The starting design is an 80-residue helical minibinder that lays its second and third helices against a cysteine-rich CPCC domain-containing protein from Erysipelotrichia. All structures here are computer models, and every effect on binding is predicted from them rather than measured.

Target sequence: MATRCCSCCGEFTLGKGLDGEICPICGWVKDASQEANPRLASGPNKKSLAEARNIYFAHRRDHTIF

Starting binder sequence: NHNLSPARRRFRRRLKRRIKRLVRRVNRKLRHASPRAARDLRRFRRLLKLVYRRIERDPDANLDVVEQFLNMIEEGVAEA

Computed backbone of the complex, before any changes:
Amino acid sequence: MATRCCSCCGEFTLGKGLDGEICPICGWVKDASQEANPRLASGPNKKSLAEARNIYFAHRRDHTIF
Amino acid sequence: NHNLSPARRRFRRRLKRRIKRLVRRVNRKLRHASPRAARDLRRFRRLLKLVYRRIERDPDANLDVVEQFLNMIEEGVAEA
């Protein structure tokens, strides 16, 4: 089984890794342009990749503080 | 939009049950798995727990995407 890494959460959740695939873990939509320009807030995702990463890992960090 | 529809709630419940069954299957296969198979099976188990948490916590999670993901994981578990 071949899987590809989600650029937002880092989990190996994508099948072929084609643009438009949606990560079931964090909801990020695979997009080559937003990957190449992590501050780009235009494309299939309303937030930039950098913003999406910050939100995802901040929520995980808060939940695992203990 | 604030509350899940009955149909969506039933679908989510079915997916949660399916995830639990897949985790049990992974745990059974881990008992006799080779080192390589065990690595893959543990990775699948990690992913199953993450997606379970996602659909439990996020009322807006895309359940069709989750179902397609579970089909892929199930194929991988069978092959491991």
């Amino acid at each position: 089984m071949a899987t590809r890494c989600c650029s937002c959460c880092g989990e190996f959740t994508l099948g072929k890794g084609l643009d438009g695939e949606i990560c079931p873990i964090c909801g990020w939509v695979k997009d080559a342009s937003q990957e190449a320009n992590p501050r780009l807030a235009s494309g299939p995702n309303k937030k930039s990749l950098a913003e999406a990463r910050n939100i995802y890992f901040a929520h995980r960090r808060d939940h695992t503080i203990f | 939009n604030h509350n899940l529809s009955p149909a969506r709630r039933r679908f989510r419940r079915r997916l949660k049950r399916r995830i639990k069954r897949l985790v049990r299957r992974v745990n059974r296969k881990l008992r006799h798995a080779s080192p390589r198979a065990a690595r893959d099976l543990r990775r699948f188990r990690r992913l199953l727990k993450l997606v379970y948490r996602r659909i439990e916590r996020d009322p807006d999670a895309n359940l069709d995407v989750v179902e397609q993901f579970l089909n892929m994981i199930e194929e991988g578990v069978a092959e491991a």

Residues below belong to the binder unless marked as the target's. On helix 2, R46 forms a salt bridge with target E11, and L50 rests against target E11 and I25. R54 hydrogen bonds to the backbone of target I25 and C26, and R57 to target H63. From helix 3, V65 meets target I22 and P24, F69 covers target T13 and P24, and M72 lies against target M1 and T3.

## Variant 1: R54N

The swap R54N, on helix 2, increases predicted affinity. Arginine lies against target I25 and C26 and hydrogen bonds to their backbone. Asparagine stays against target I25 but bonds to the backbone of target P24. A shorter polar side chain may let the helix settle more comfortably on this loop. This variant becomes the running best.

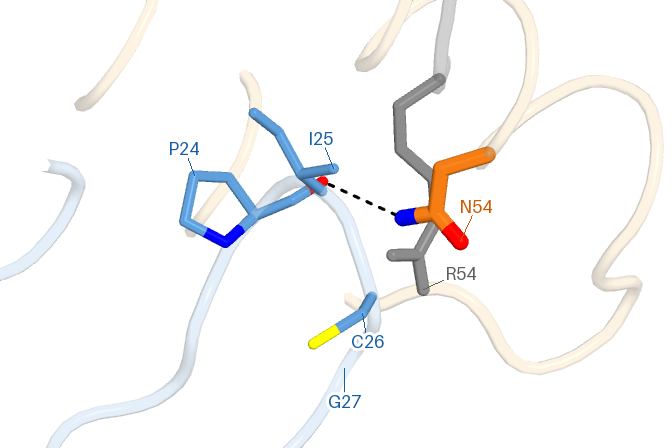
R54N beside target P24, I25 and C26, with the old side chain in gray, the new one in orange and target residues in blue. Dashes in these pictures mark polar contacts in a single prediction; the text counts only contacts that most of the models share.

## Variant 2: R53A, V66I, M72A, G76A

With R53A, V66I, M72A and G76A together, predicted affinity increases. The larger I66 settles on target P24, which valine only grazes, while V51 loses that contact. A53 gives up a hydrogen bond to the backbone of target R60. A72 largely withdraws from target M1 and A2, and I73 now meets target M1. N54 adds a bond to the backbone of target I25, and position 76 stays off the interface.

Better nonpolar fit and alanine's preference for helices may both help, but no single swap can take the credit. All four join N54 in the running best.

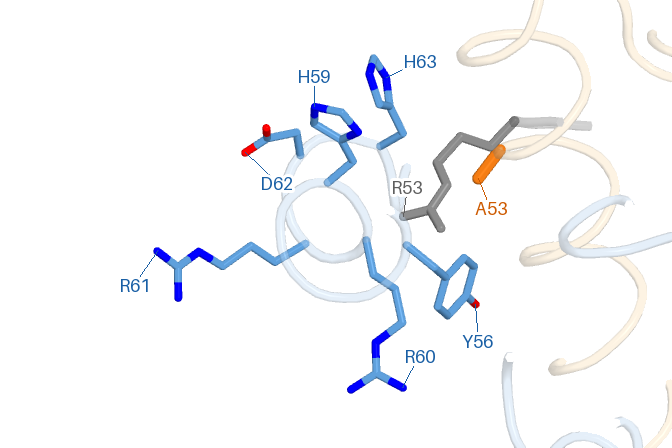
R53A with target Y56, H59, R60 and H63.

## Variant 3: R25K

R25K leaves predicted affinity essentially unchanged. Neither side chain makes a lasting target contact from this spot on helix 1, and both are positive, so the interface probably sees little difference. The swap is not kept.

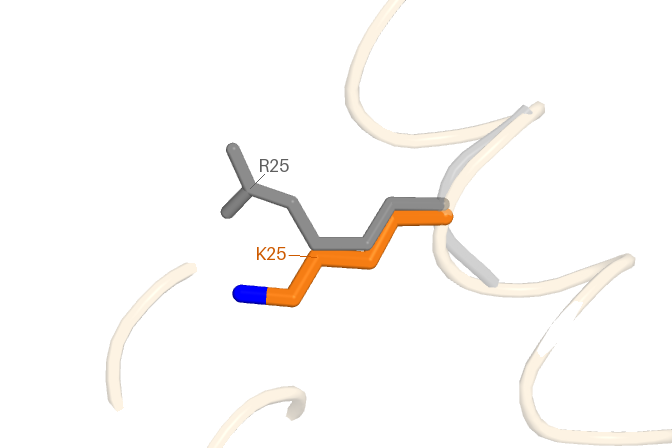
R25K, with no target residue near enough to show.

## Variant 4: L50V

Predicted affinity decreases sharply with L50V. Leucine fits against target E11 and I25, whereas the valine variant cannot be placed reliably on the target. Valine is shorter and branches next to the backbone, so it may fail to fill the same space, and it is less suited to a helix. L50 stays.

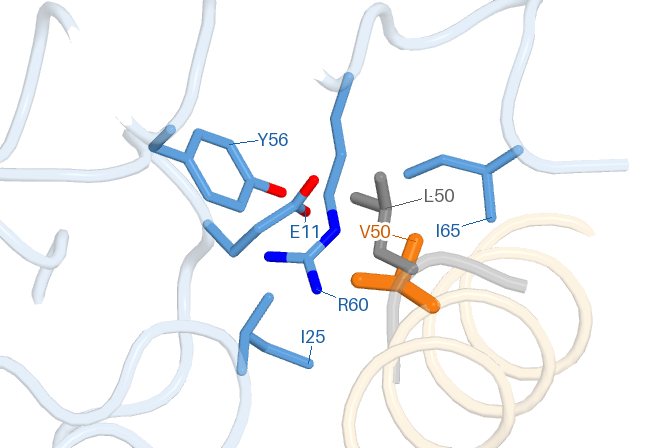
L50V among target E11, I25, Y56 and R60.

## Variant 5: R46V, L47I, E56Q, V65I

Combining R46V, L47I, E56Q and V65I decreases predicted affinity. V46 loses the salt bridge to target E11, and I65 keeps target I22 but leaves target P24, which V51 picks up. Position 47 remains in light contact, while Q56 loses a glancing touch on target H63. The missing charge pair is a plausible cause, though it is not isolated here. The running best stands.

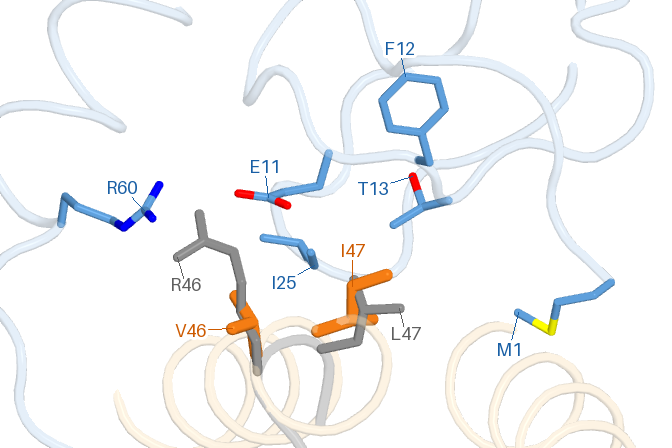
L47I and R46V near target E11, F12, T13 and I25.

## Variant 6: I19M, R43K, R46P, F69M

I19M, R43K, R46P and F69M bring a large decrease in predicted affinity. In the running best, I19 brushes target F66, R43 hydrogen bonds to target T3, R46 pairs with target E11, and F69 spans target M1, T13 and P24. The variant has no dependable bound model. Proline removes a charge and may distort helix 2, while methionine lacks phenylalanine's broad ring. None of the swaps is kept.

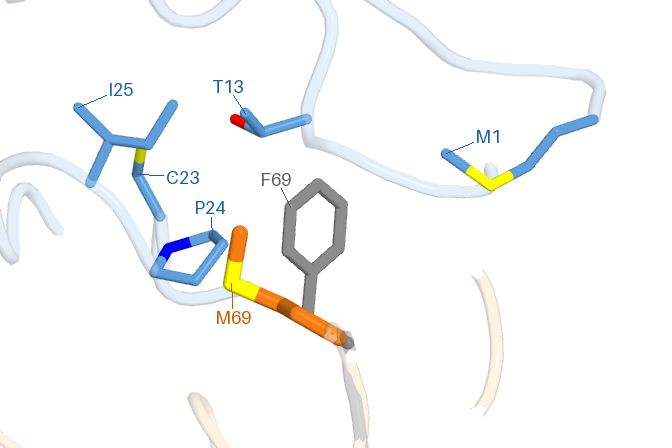
F69M overlaid on the earlier design's pose, with target M1, T13 and P24.

## Variant 7: N54R

Restoring arginine through N54R greatly decreases predicted affinity. Asparagine bonds to the backbone of target P24 and I25. Arginine retains only the bond to target I25 and leans on target C26 as well. Meanwhile I66 leaves target P24 and V51 meets target I25.

The loss exceeds the gain from the opposite swap in variant 1, suggesting that the packing established in variant 2 depends on a compact residue here. N54 is retained.

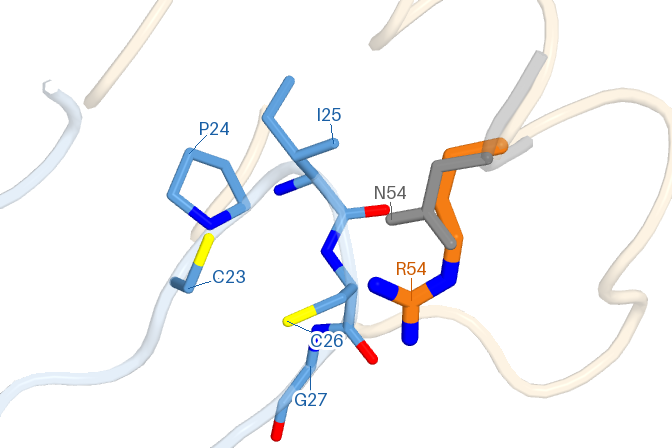
N54R beside target P24, I25 and C26.

## Variant 8: R18F, H32R, N54R, A72M

When R18F, H32R, N54R and A72M are combined, predicted affinity falls steeply. Positions 18 and 32 hold no steady contact before or after, and M72 only skims target M1 and A2. R54 bonds to the backbone of target C26 in place of target P24 and I25, and I66 again loses target P24. The resemblance to variant 7 points to arginine as the likely main cause. The running best is unchanged.

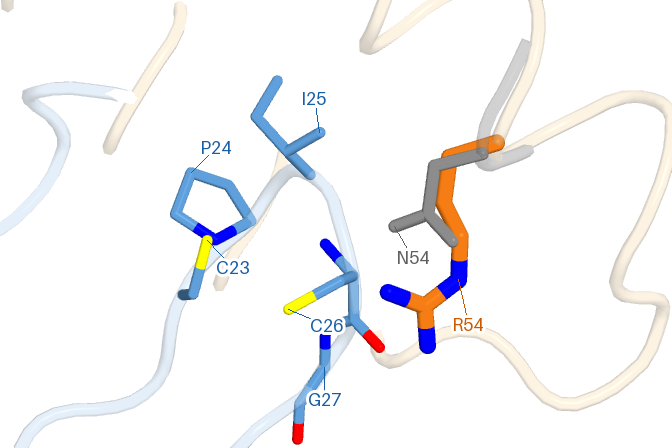
N54R with the target stretch from C23 to G27.

## Variant 9: L47M, Y52V, A53R, N62D

The set L47M, Y52V, A53R and N62D lowers predicted affinity markedly. M47 gains firmer contact with target I25, but V52 loses the tyrosine's contact with target F66, and R53 puts a positive charge near target R60. Position 62 grazes target I22 either way. Lost aromatic packing and charge repulsion may outweigh the new contact, and the set is dropped.

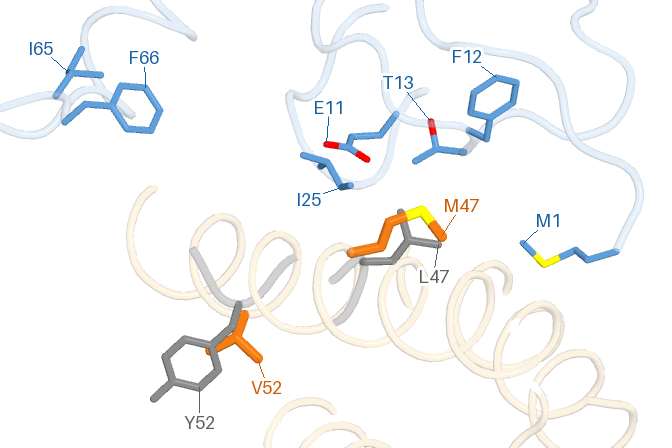
L47M and Y52V with target E11, I25 and F66.

## Variant 10: N62R

Predicted affinity holds about steady with N62R. From its loop, arginine lies against target I22, which asparagine scarcely reaches, and Y52 gains contact with target T64. These added contacts do not explain the flat result. The running best keeps N62.

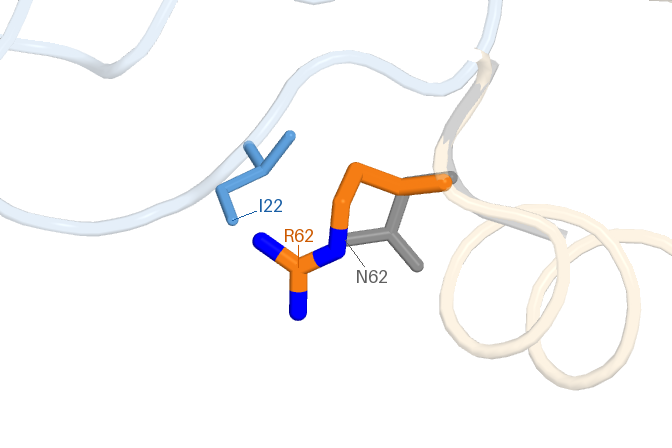
N62R next to target I22.

## Variant 11: N54F, R57I, I66Y, A72R

N54F, R57I, I66Y and A72R together cause a steep decrease in predicted affinity. In the running best, N54 and R57 both bond to the backbone of target I25, and R57 also lies along target Y56 and H59. Phenylalanine and isoleucine side chains cannot make those bonds. Tyrosine may crowd target P24, and arginine adds bulk near target M1. No reliable pose emerges to test these ideas, and the variant is set aside.

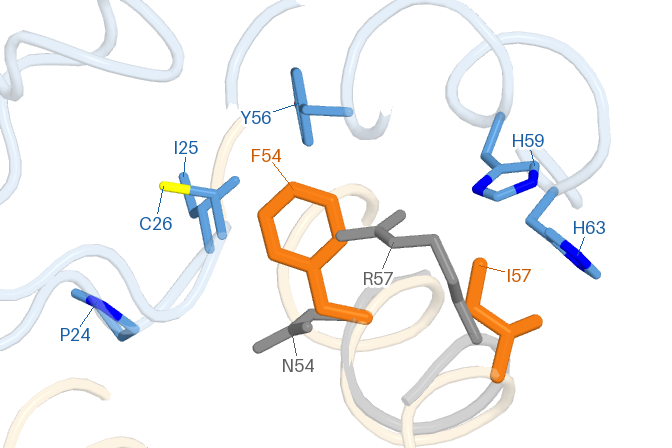
N54F and R57I superimposed on the earlier design's pose, with target P24, I25, Y56 and H59.

## Variant 12: R46Y, V65I, F69A, I73V

With R46Y, V65I, F69A and I73V, predicted affinity drops far below that of the running best. The binder's placement becomes uncertain. Tyrosine cannot replace the salt bridge to target E11, while A69 and V73 shrink side chains that cover target M1. I65 adds bulk by target I22 and P24. Both contacting helices probably suffer, and nothing is carried forward.

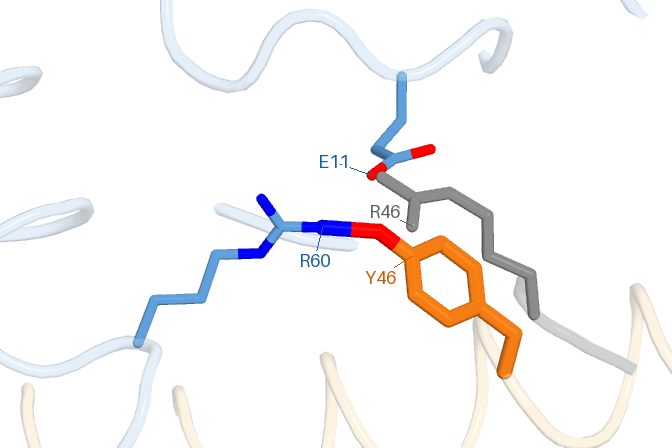
R46Y near target E11 and R60.

## Variant 13: R46Y, K49P, L50F, F69I

The swaps R46Y, K49P, L50F and F69I strongly decrease predicted affinity. The original residues meet a wide target surface that includes E11, F66, I25 and P24, and the new ones yield no trustworthy arrangement. Proline within helix 2 could disturb its neighbors, compounding the lost salt bridge and the altered shapes at 50 and 69. The running best remains.

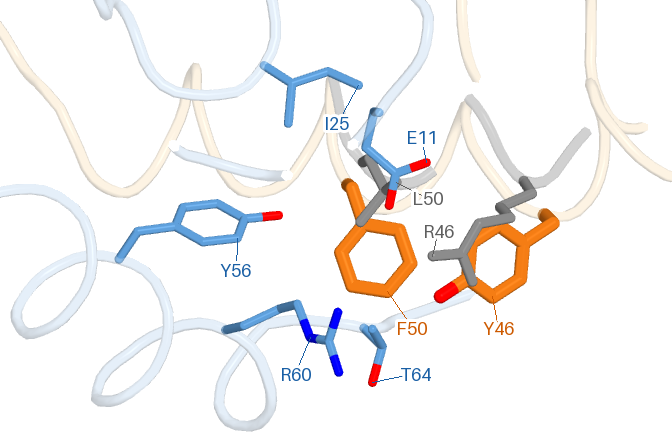
L50F and R46Y laid over the earlier design's pose, with target E11, I25 and R60.

## Variant 14: R43K, K49D, Y52M, F69Q

After R43K, K49D, Y52M and F69Q, predicted affinity is much lower. Before the swaps, K49 and Y52 both rest against target F66, and R43 bonds to target T3. The new contacts cannot be assigned with confidence. Aspartate lacks lysine's long carbon stem, and glutamine puts a polar group where a ring covers target P24, so lost nonpolar packing is a reasonable inference. The swaps are discarded.

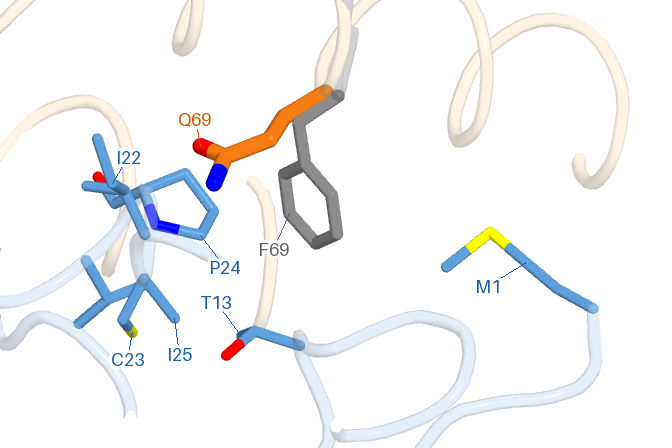
F69Q placed on the earlier design's pose, with target M1, T13 and P24.

## Variant 15: L50V, I66L, A72S, I73Y

Together, L50V, I66L, A72S and I73Y decrease predicted affinity sharply, leaving no well-defined complex. The helix 3 swaps alter side chains facing target P24 and M1. Because L50V alone produces a large loss in variant 4, this result says little about the other three. None is adopted.

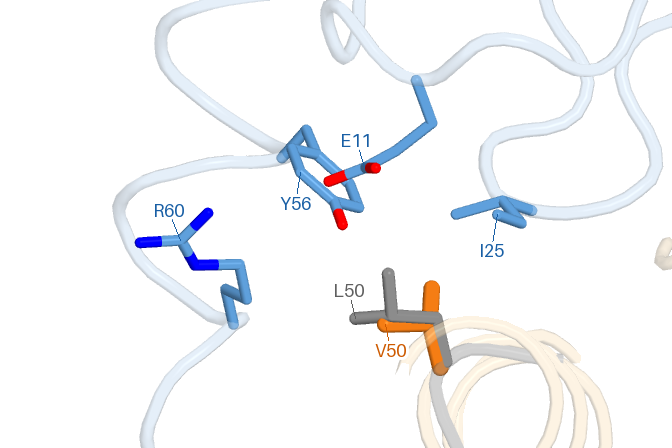
L50V overlaid on the earlier design's pose, with target E11, I25, Y56 and R60.

## Variant 16: L50I

L50I on its own produces a large decrease in predicted affinity. Leucine's fit against target E11 and I25 gives way to an uncertain pose. Isoleucine has the same size and a similar nonpolar character, but like valine it branches next to the backbone. Shape or helix preference therefore seems to matter beyond bulk alone. Leucine stays.

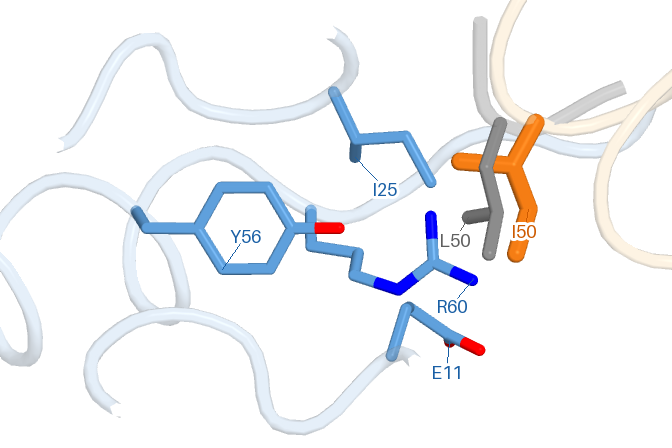
L50I among target E11, I25, Y56 and R60.

## Variant 17: R43F, A53R, N54R, A76G

Introducing R43F, A53R, N54R and A76G cuts predicted affinity heavily. Phenylalanine cannot supply R43's hydrogen bond to target T3, and the other swaps restore starting residues. With no credible bound structure, the causes cannot be separated, although N54R alone is costly in variant 7. The running best holds.

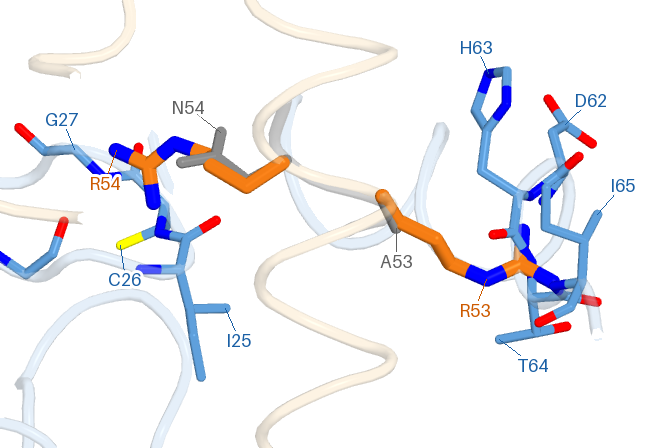
N54R and A53R superimposed on the earlier design's pose, with target I25, C26 and H63.

## Variant 18: L47Y, L50F, A53V, F69V

For L47Y, L50F, A53V and F69V, predicted affinity decreases greatly, and the binding geometry is unresolved. Two aromatic rings replace leucines near target E11 and I25 and may crowd them. V69 offers less surface for target M1, T13 and P24, and V53 enlarges a residue that just reaches target H63. These swaps are not kept.

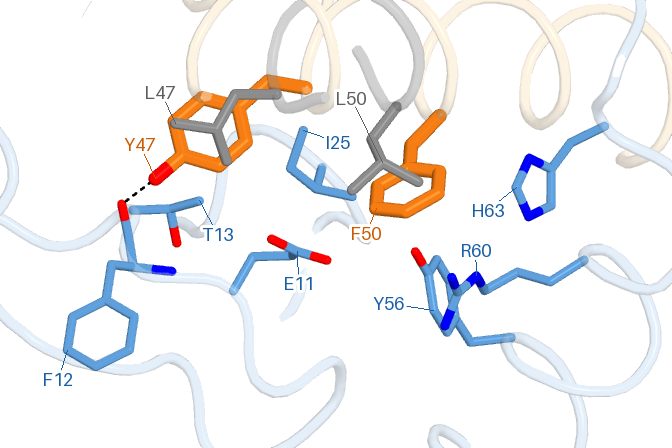
L50F and L47Y with target E11, F12, T13 and I25.

## The resulting design

The overall best is variant 2, which carries R53A, R54N, V66I, M72A and G76A. Its predicted affinity is far higher than that of the starting design, and its interface is modelled with confidence.

Final binder sequence: NHNLSPARRRFRRRLKRRIKRLVRRVNRKLRHASPRAARDLRRFRRLLKLVYANIERDPDANLDVIEQFLNAIEEAVAEA

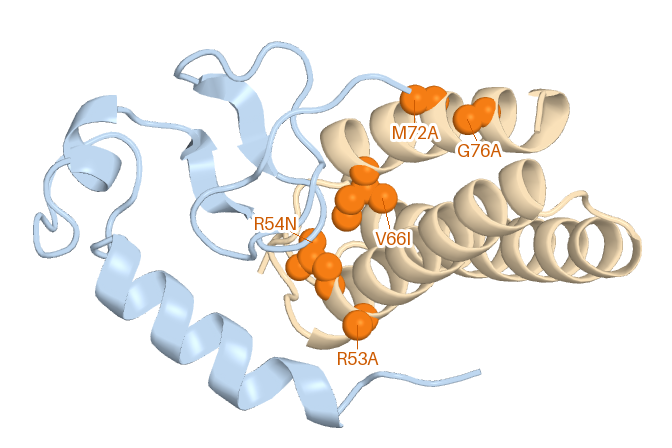
The whole final complex, with the target in pale blue, the binder in pale orange and side chains that differ from the start as orange spheres.

## What this target wants from a binder

The predictions favor a binder built around target P24 and I25. Position 54 does best with a compact hydrogen-bonding side chain, asparagine, which engages their backbone with help from R57 at target I25. Position 50 favors leucine over even its close relatives valine and isoleucine. These two preferences have the firmest support, because single swaps isolate them.

Evidence elsewhere comes from modelled contacts and combined swaps. It favors a nonpolar face on helix 3, with V65, I66, aromatic F69 and I73 covering target I22, P24, T13 and M1. On helix 2, positive R46 pairs with target E11 and R43 hydrogen bonds to target T3. K20, V23, K49 and Y52 provide carbon-rich surfaces around target F66, and small alanines suffice at 53, 72 and 76.

The predictions argue against arginine at 54 and branching next to the backbone at 50. More tentatively, they disfavor aromatic residues at either position, proline in helix 2, a positive charge at 53 near target R60, and removal of the charge at 46 or the rings at 52 and 69.